Interviewer: What surface does this minibinder cover on its target, a DUF1877 domain-containing protein? These are the starting sequences.

Target: MGALFGYFAAADDDDALGAVVRDDDEPFGTGYDGTVVKGLDPVVALGPAEELLTGRSAAELRADPRCGGLVGTSEDGEALVLSLSDALRDALARCGDAAPAEVAARWAATDGLFPGVPDPEHLADFLRELAALAARAAARGGRLYCWVCP

Starting binder: MSKKEKKIIKELKLELRDHFRYFIHEAIMNEKIRKFFKKISLVYQKLVVEDKDEGNLEKLEELDDFFTNLFEKDPEDYDEEKINKILDKLLQ

Modelled complex:
């Protein structure tokens, strides 16, 4: 049983918090442009991919308040919204068609990051989805976020 | 609040952000850590993000100690009652 991560686009932090407002039985992220994955958190797991995509060091990512920064929680605390850096959005929006597979191969090989041996094609598919999302967000002047439901 | 205290609080909040990022990752992977997700998230939002109690260095230091102890202990050895008591205090 793993946590769910919803990567999504929103206009700003206040808009992004709407993704975890529970109104009746609607799933989190309803009405937002996004994609849901398991096990790929934006704070630790995504880090090596962000380094590869943006060229920023781990120390630079830690210093960026938007890298996995807490935007807010749902009222009951069962879900939260994290921000992603604008540098990551821009790198994903600009990357060439080959970059997802190239980054995914190196990302999958990161020592100690994943408990097993991840399928690089699964990571590449995720990066392709995230790149498409980033391009759409950038076109609208929007930013990237991730809701988390453990 | 003094200029020195403001600097200490700023630096501590940056360190707490690193702890919270790591906590999110660990909570995803470990059910014994995940059970505290709700309370830790609410405490962090109150003390660090919202900062409604600006200048509450004692609570920020207590939260930092909490994360340090949480990550140093084997999750199988967690004293849940003690952990919840600390978190409930911080939420007040």
């Amino acid at each position: 049983m793993g946590a769910l991560f919803g990567y999504f686009a929103a206009a700003d932090d206040d808009d992004a918090l709407g993704a975890v407002v529970r109104d009746d039985d609607e799933p989190f992220g309803t009405g937002y442009d996004g994609t849901v994955v398991k096990g790929l958190d934006p704070v630790v797991a995504l880090g090596p991919a962000e380094e590869l995509l943006t060229g920023r060091s781990a120390a630079e990512l830690r210093a960026d308040p938007r890298c996995g920064g807490l935007v807010g929680t749902s009222e009951d605390g069962e879900a939260l919204v994290l921000s992603l850096s604008d540098a990551l959005r821009d790198a994903l929006a600009r990357c060439g068609d080959a970059a997802p597979a190239e980054v995914a191969a190196r990302w999958a090989a990161t020592d100690g990051l994943f408990p097993g041996v991840p399928d690089p094609e699964h990571l590449a598919d995720f990066l392709r989805e995230l790149a498409a999302l980033a391009a759409r967000a950038a076109a609208r002047g929007g930013r990237l976020y991730c809701w988390v439901c453990p | 609040m003094s200029k020195k205290e403001k600097k200490i609080i700023k630096e501590l909040k940056l360190e707490l952000r690193d702890h919270f990022r790591y906590f999110i990752h660990e909570a995803i992977m470990n059910e014994k850590i995940r059970k505290f997700f709700k309370k830790i998230s609410l405490v962090y939002q109150k003390l660090v993000v919202e900062d409604k109690d600006e200048g509450n260095l004692e609570k920020l230091e207590e939260l930092d100690d909490f994360f340090t102890n949480l990550f140093e202990k084997d999750p199988e050895d967690y004293d849940e009652e003690k952990i919840n008591k600390i978190l409930d205090k911080l939420l007040q």

Designer: Two binder helices lie across hydrophobic strands and the surrounding loops. The first runs from the target's Arg62 past Val43 and Asp41 to Phe5; the second meets its Leu70, Thr73, Leu80 and Pro150. All structures and mutation effects here come from computational prediction, with nothing measured. Each variant mutates the best binder so far, called the template.

Interviewer: What happens with arginine 21 to tyrosine, phenylalanine 37 to serine and lysine 38 to tyrosine?

Designer: That variant ranks far worse. In the template, Arg21 touches target Val43 and hydrogen-bonds to the Cys67 backbone, Phe37 rests on target Leu80 and Pro150, and Lys38 meets target Asp76 and Gly77. The variant cannot be placed reliably, so disruption along both helices is only an inference.

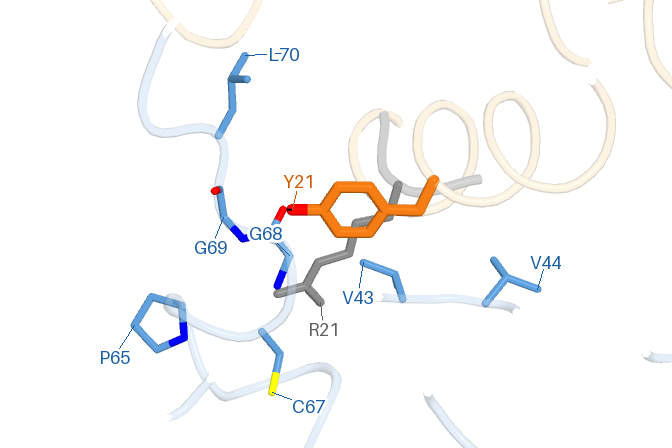
Arginine 21 to tyrosine near target Val43 and Cys67, with the old side chain gray, the new one orange and target residues blue. These views use one predicted model apiece and draw its polar contacts as dashes; the discussion ignores those that don't recur across predictions.

Interviewer: And aspartate 18 to proline with lysine 38 to leucine?

Designer: Predicted affinity is lower. Binder Asp18 normally lies against target Arg62, and binder Lys38 beside an acidic loop. The new contacts are uncertain, but proline may distort the first helix, and leucine removes a potentially useful positive charge.

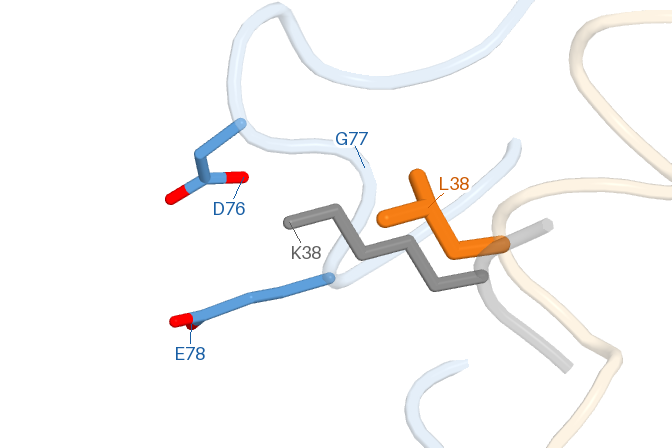
Lysine 38 to leucine beside target Asp76, Gly77 and Glu78.

Interviewer: How about arginine 21 to valine with histidine 25 to tyrosine?

Designer: It is a much poorer predicted binder, with no dependable placement. Valine cannot reproduce arginine's hydrogen bond to target Cys67, and the larger tyrosine may not fit where histidine bonds to target Asp41 and touches Val44. Either could be responsible.

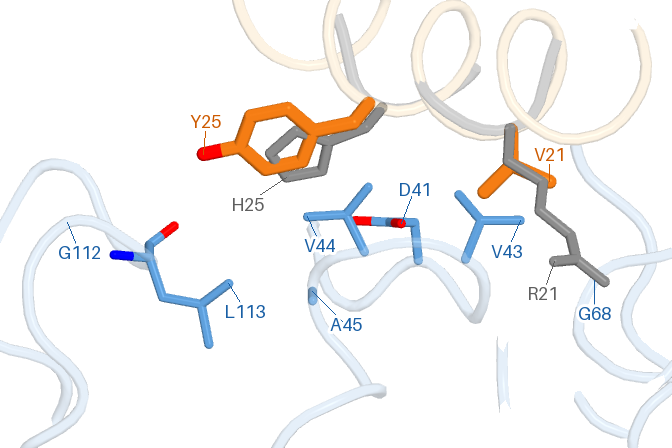
Arginine 21 to valine and histidine 25 to tyrosine, overlaid on the template's pose, near target Asp41, Val43 and Val44.

Interviewer: What do phenylalanine 37 to leucine and lysine 38 to asparagine do?

Designer: Computed binding is about level, so the template stays. Binder Leu37 still covers target Leu80 and Pro150, suggesting that another hydrophobic side chain can serve here. Binder Asn38 keeps target Gly77 but lets go of Asp76.

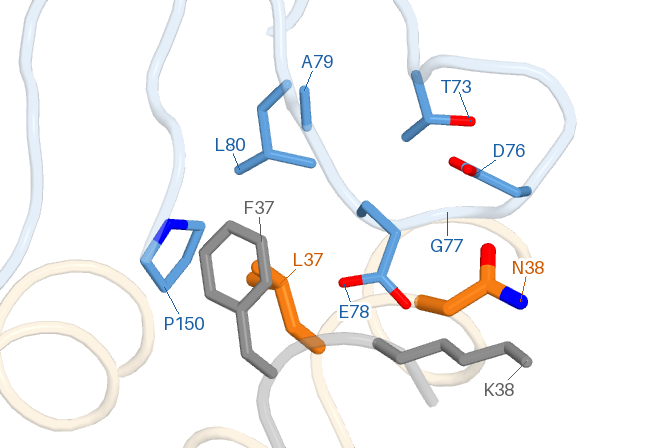
Phenylalanine 37 to leucine and lysine 38 to asparagine near target Gly77, Leu80 and Pro150.

Interviewer: Methionine 29 to lysine with phenylalanine 36 to tyrosine?

Designer: The ranking hardly moves, and neither is kept. Lysine gives up methionine's contact with target Pro115, which therefore looks dispensable. Binder position 36 has no consistent target contact with either ring.

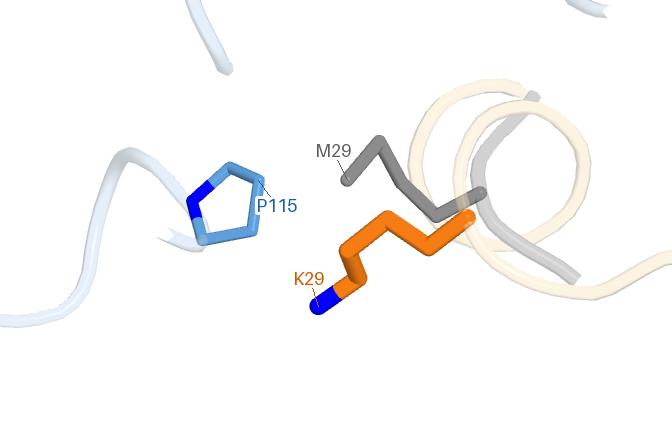
Methionine 29 to lysine near target Pro115.

Interviewer: What about arginine 21 to asparagine with arginine 34 to tryptophan?

Designer: The modelled interface improves greatly, and this becomes the template. Binder Asn21 still touches target Val43 but bonds to the backbone of Gly68 instead of Cys67. Binder Trp34 meets target Pro150, as arginine did. Elsewhere, binder Ile24 gains target Phe5 and binder Phe37 gains target Val148. A shorter polar residue may let the helices settle better, though the two mutations are not separated.

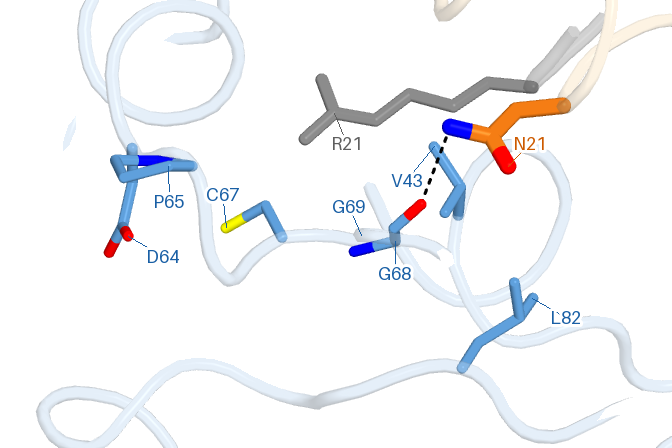
Arginine 21 to asparagine beside target Val43, Cys67 and Gly68.

Interviewer: How do asparagine 21 to leucine, isoleucine 28 to phenylalanine and glutamine 45 to aspartate fare?

Designer: Computed binding goes down sharply. Leucine touches target Gly68 but cannot hydrogen-bond to it, and phenylalanine loses isoleucine's contact with target Phe5. On the second helix, the shorter aspartate loses glutamine's bonds to the backbone and side chain of target Thr73. Any of these may contribute.

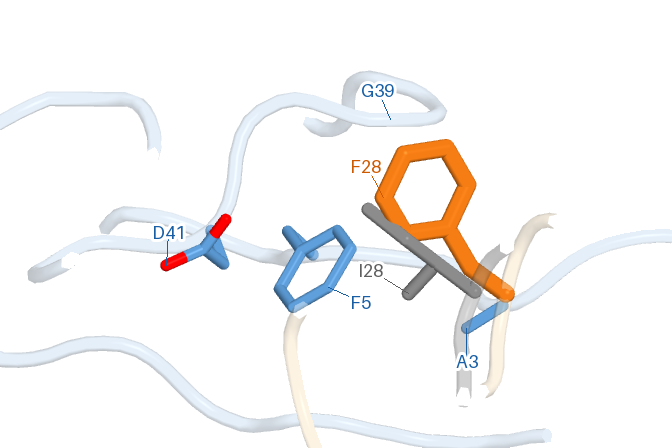
Isoleucine 28 to phenylalanine near target Ala3, Phe5 and Gly39.

Interviewer: And asparagine 21 to phenylalanine with phenylalanine 37 to isoleucine?

Designer: Predicted affinity is far lower. Binder Phe21 lies against target Val43 and Gly68 without the hydrogen bond, while binder Ile37 keeps target Leu80 but loses Val148 and Pro150. Binder Ile24 also loses target Phe5 and Leu82, suggesting a looser fit over the strands.

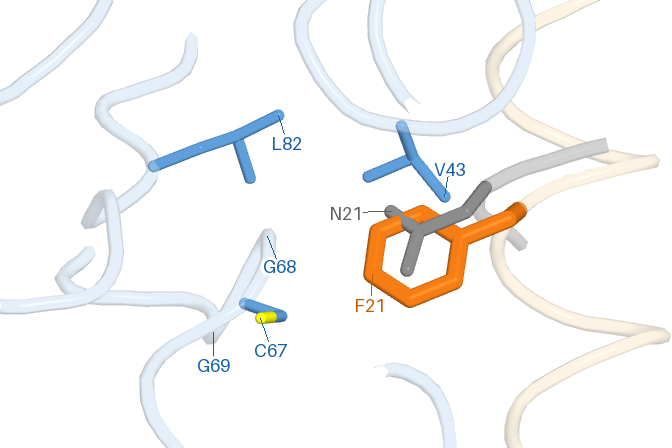
Asparagine 21 to phenylalanine beside target Val43 and Gly68.

Interviewer: What follows from leucine 14 to arginine and arginine 17 to phenylalanine?

Designer: The modelled interface deteriorates severely. Binder Arg17 donates hydrogen bonds to the target backbone at Arg62, Asp64 and Pro65; phenylalanine cannot, and merely rests on Gly68. Binder Arg14 loses leucine's contact with target Arg62, perhaps through charge repulsion.

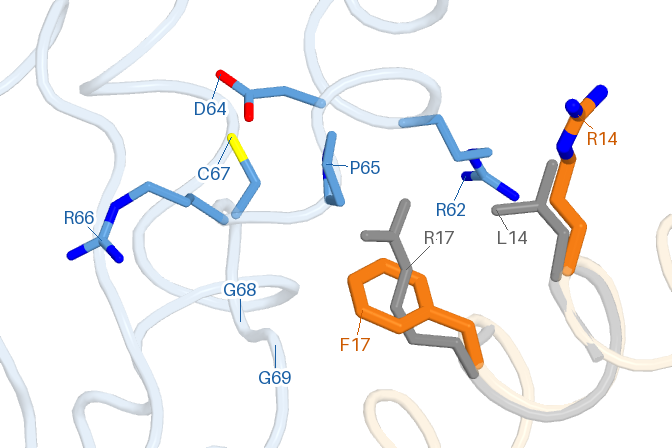
Arginine 17 to phenylalanine and leucine 14 to arginine near target Arg62, Asp64 and Gly68.

Interviewer: Leucine 14 to methionine, histidine 25 to leucine and tryptophan 34 to methionine?

Designer: Together they rank much worse. Binder Met14 only grazes target Arg62 and Ala63, while binder Met34 retains target Pro150. Binder Leu25 still touches target Asp41 but lacks histidine's hydrogen bond, and binder Asn21 loses its bond to target Gly68. Those polar losses are a plausible cause.

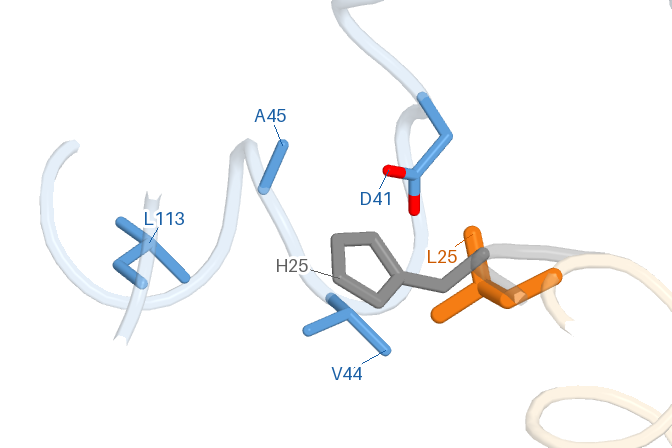
Histidine 25 to leucine beside target Asp41, Val44 and Ala45.

Interviewer: What about phenylalanine 20 to valine, isoleucine 28 to valine and leucine 42 to phenylalanine?

Designer: This is a far poorer predicted binder, and it sits differently. In the template, Phe20 touches target Leu80, and Ile28 meets target Ala3, Phe5 and Gly39; neither valine holds a contact. Binder position 42 moves from target Gly77 to Phe5, Leu80, Leu82 and Val148. With the binder rearranged, no single mutation can be blamed.

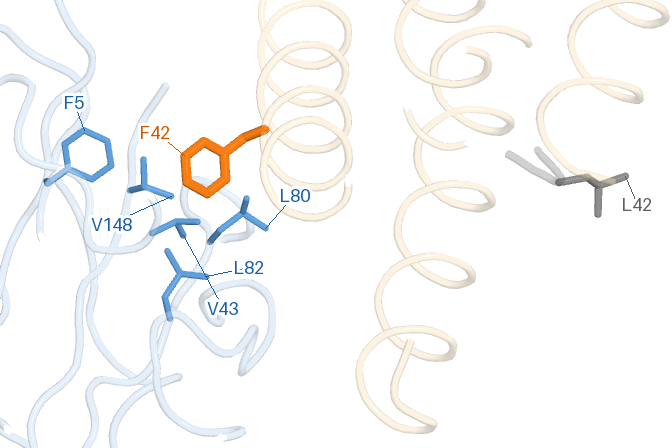
Leucine 42 to phenylalanine, with the old binder overlaid on the new pose, near target Phe5, Leu80 and Leu82.

Interviewer: And leucine 14 to valine with tyrosine 44 to phenylalanine?

Designer: Computed binding goes down steeply. Yet binder Val14 still touches target Arg62, and binder Phe44 still touches target Leu70, although binder Gln45 loses that leucine. The contacts do not explain so large an effect.

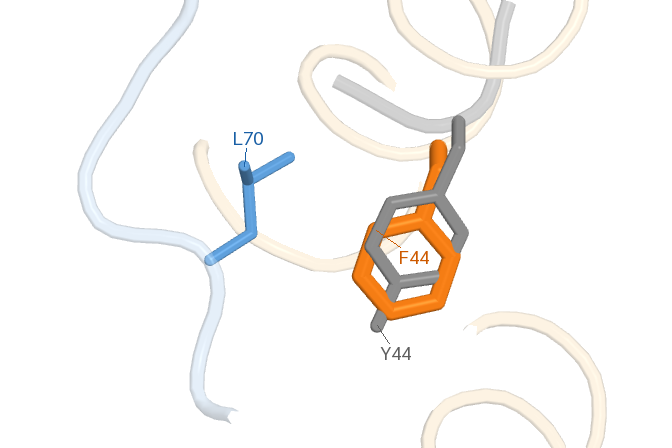
Tyrosine 44 to phenylalanine beside target Leu70.

Interviewer: How do arginine 17 to lysine and tryptophan 34 to arginine fare?

Designer: Predicted affinity is higher, and both enter the template. Binder Lys17 bonds to the target backbone at Asp64 and Cys67, where arginine reached Arg62, Asp64 and Pro65. Its compact charged tip may suit that loop's carbonyls, though neither mutation is isolated. The restored binder Arg34 keeps target Pro150, so that contact does not require tryptophan.

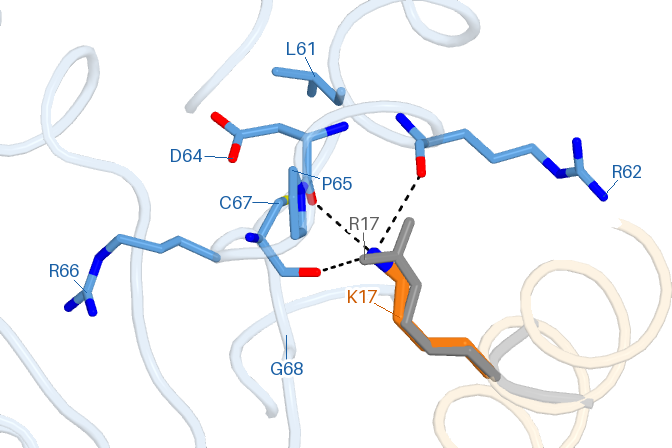
Arginine 17 to lysine near target Arg62, Asp64 and Cys67.

Interviewer: What do aspartate 18 to asparagine, tyrosine 22 to arginine and isoleucine 28 to valine give?

Designer: A better predicted binder, so all three are carried forward. Binder Asn18 exchanges a salt bridge with target Arg62 for a bond to its backbone, and binder Lys17 gains the target Leu61 backbone. Binder Val28 keeps target Phe5 and Gly39, trading Asp41 for Met1, while binder position 22 only brushes target Val44 either way. A closer fit around target Arg62 may help, but the credit belongs to the combination.

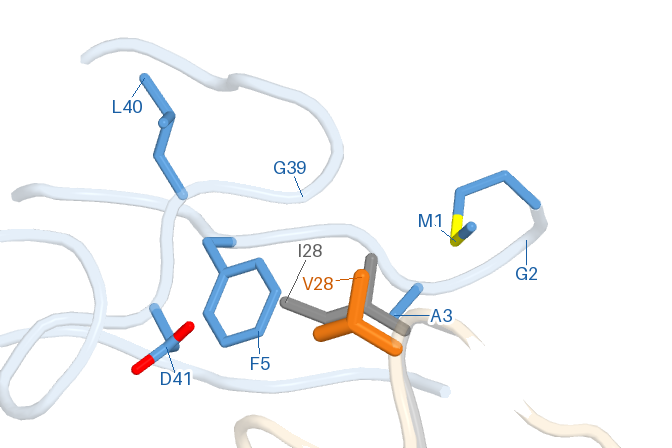
Isoleucine 28 to valine near target Met1, Phe5 and Gly39.

Interviewer: Lysine 17 to tyrosine, valine 28 to tryptophan and serine 41 to valine?

Designer: The variant ranks far worse, and its placement is uncertain. Tyrosine removes the charged group that bonds to the target backbone at Leu61, Arg62, Asp64 and Cys67. Tryptophan may be too bulky for valine's place beside target Phe5. The template's Ser41 only skims target Thr73 and Leu80.

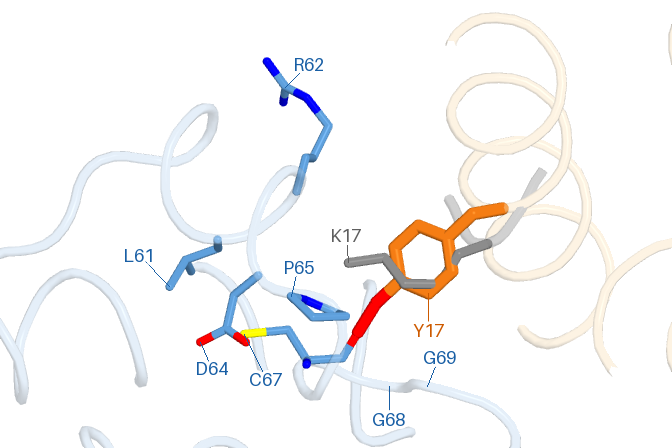
Lysine 17 to tyrosine near target Leu61, Asp64 and Cys67.

Interviewer: And leucine 14 to glutamate with methionine 29 to serine?

Designer: Predicted affinity is essentially unchanged, and the template stands. Leucine touches target Ala63 and Pro65, whereas glutamate meets Arg62 and bonds to the Ala63 backbone. That gain may be offset by binder Lys17 losing its bond to target Leu61. Serine drops the contact with target Pro115, again without evident cost.

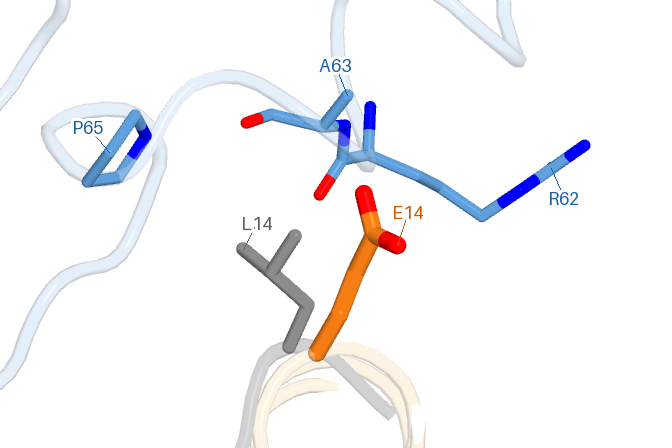
Leucine 14 to glutamate beside target Arg62, Ala63 and Pro65.

Interviewer: What about asparagine 21 to leucine, histidine 25 to methionine and methionine 29 to tryptophan?

Designer: The modelled interface deteriorates greatly. Binder Leu21 and Met25 keep their packing partners but lose the hydrogen bonds to target Gly68 and Asp41, and tryptophan leaves target Pro115. Hydrophobic contact alone seems a poor substitute along this stretch of helix.

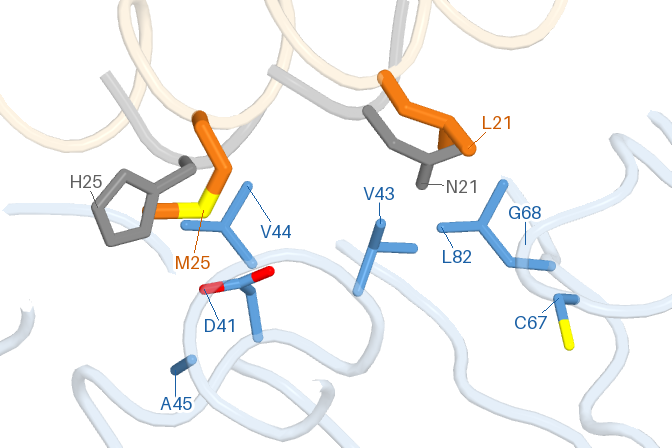
Asparagine 21 to leucine and histidine 25 to methionine near target Asp41, Val43 and Gly68.

Interviewer: And asparagine 18 to glutamate, asparagine 21 to isoleucine and phenylalanine 37 to asparagine?

Designer: Computed binding goes far down. Binder Glu18 forms a salt bridge with target Arg62 in place of the backbone bond, and binder Ile21 keeps target Val43 but loses Gly68. The polar binder Asn37 retains only target Pro150, giving up Leu80 and Val148. The charge pair apparently cannot compensate.

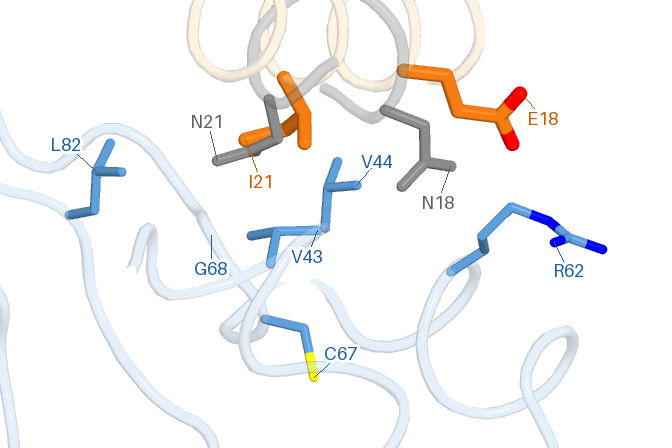
Asparagine 21 to isoleucine and asparagine 18 to glutamate near target Val43, Arg62 and Gly68.

Interviewer: Which design ranks best overall?

Designer: The template that differs from the start by Lys17, Asn18, Asn21, Arg22 and Val28. It ranks far better than the starting binder, and its interface is predicted with confidence.

Its sequence: MSKKEKKIIKELKLELKNHFNRFIHEAVMNEKIRKFFKKISLVYQKLVVEDKDEGNLEKLEELDDFFTNLFEKDPEDYDEEKINKILDKLLQ

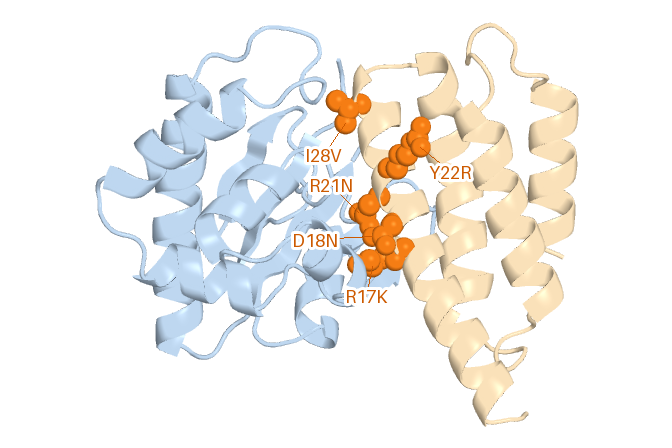
The whole final complex, with the target pale blue, the binder pale orange and side chains that differ from the start as orange spheres.

Interviewer: So what does this target want from a binder?

Designer: The predictions favor hydrogen-bond donors along the binder's first helix: Lys17 for the target backbone between Leu61 and Cys67, Asn18 for the backbone of target Arg62, Asn21 for that of target Gly68, and His25 for target Asp41. On the second helix, binder Gln45 pairs with target Thr73.

They also favor hydrophobic cover for the target's strands, supplied by binder Phe20, Ile24, a modestly sized Val28 and Phe37, where leucine appears tolerable. Binder Tyr44 is worth retaining against target Leu70, while binder position 29 seems permissive.

They disfavor hydrophobic or aromatic replacements at binder positions 17, 21 and 25, large rings at 28, small polar residues at 37 and proline within the first helix. Because the mutations come in groups, these are patterns across variants rather than isolated effects. The most consistent is that every variant with a hydrophobic or aromatic residue at binder position 21 is a far poorer predicted binder.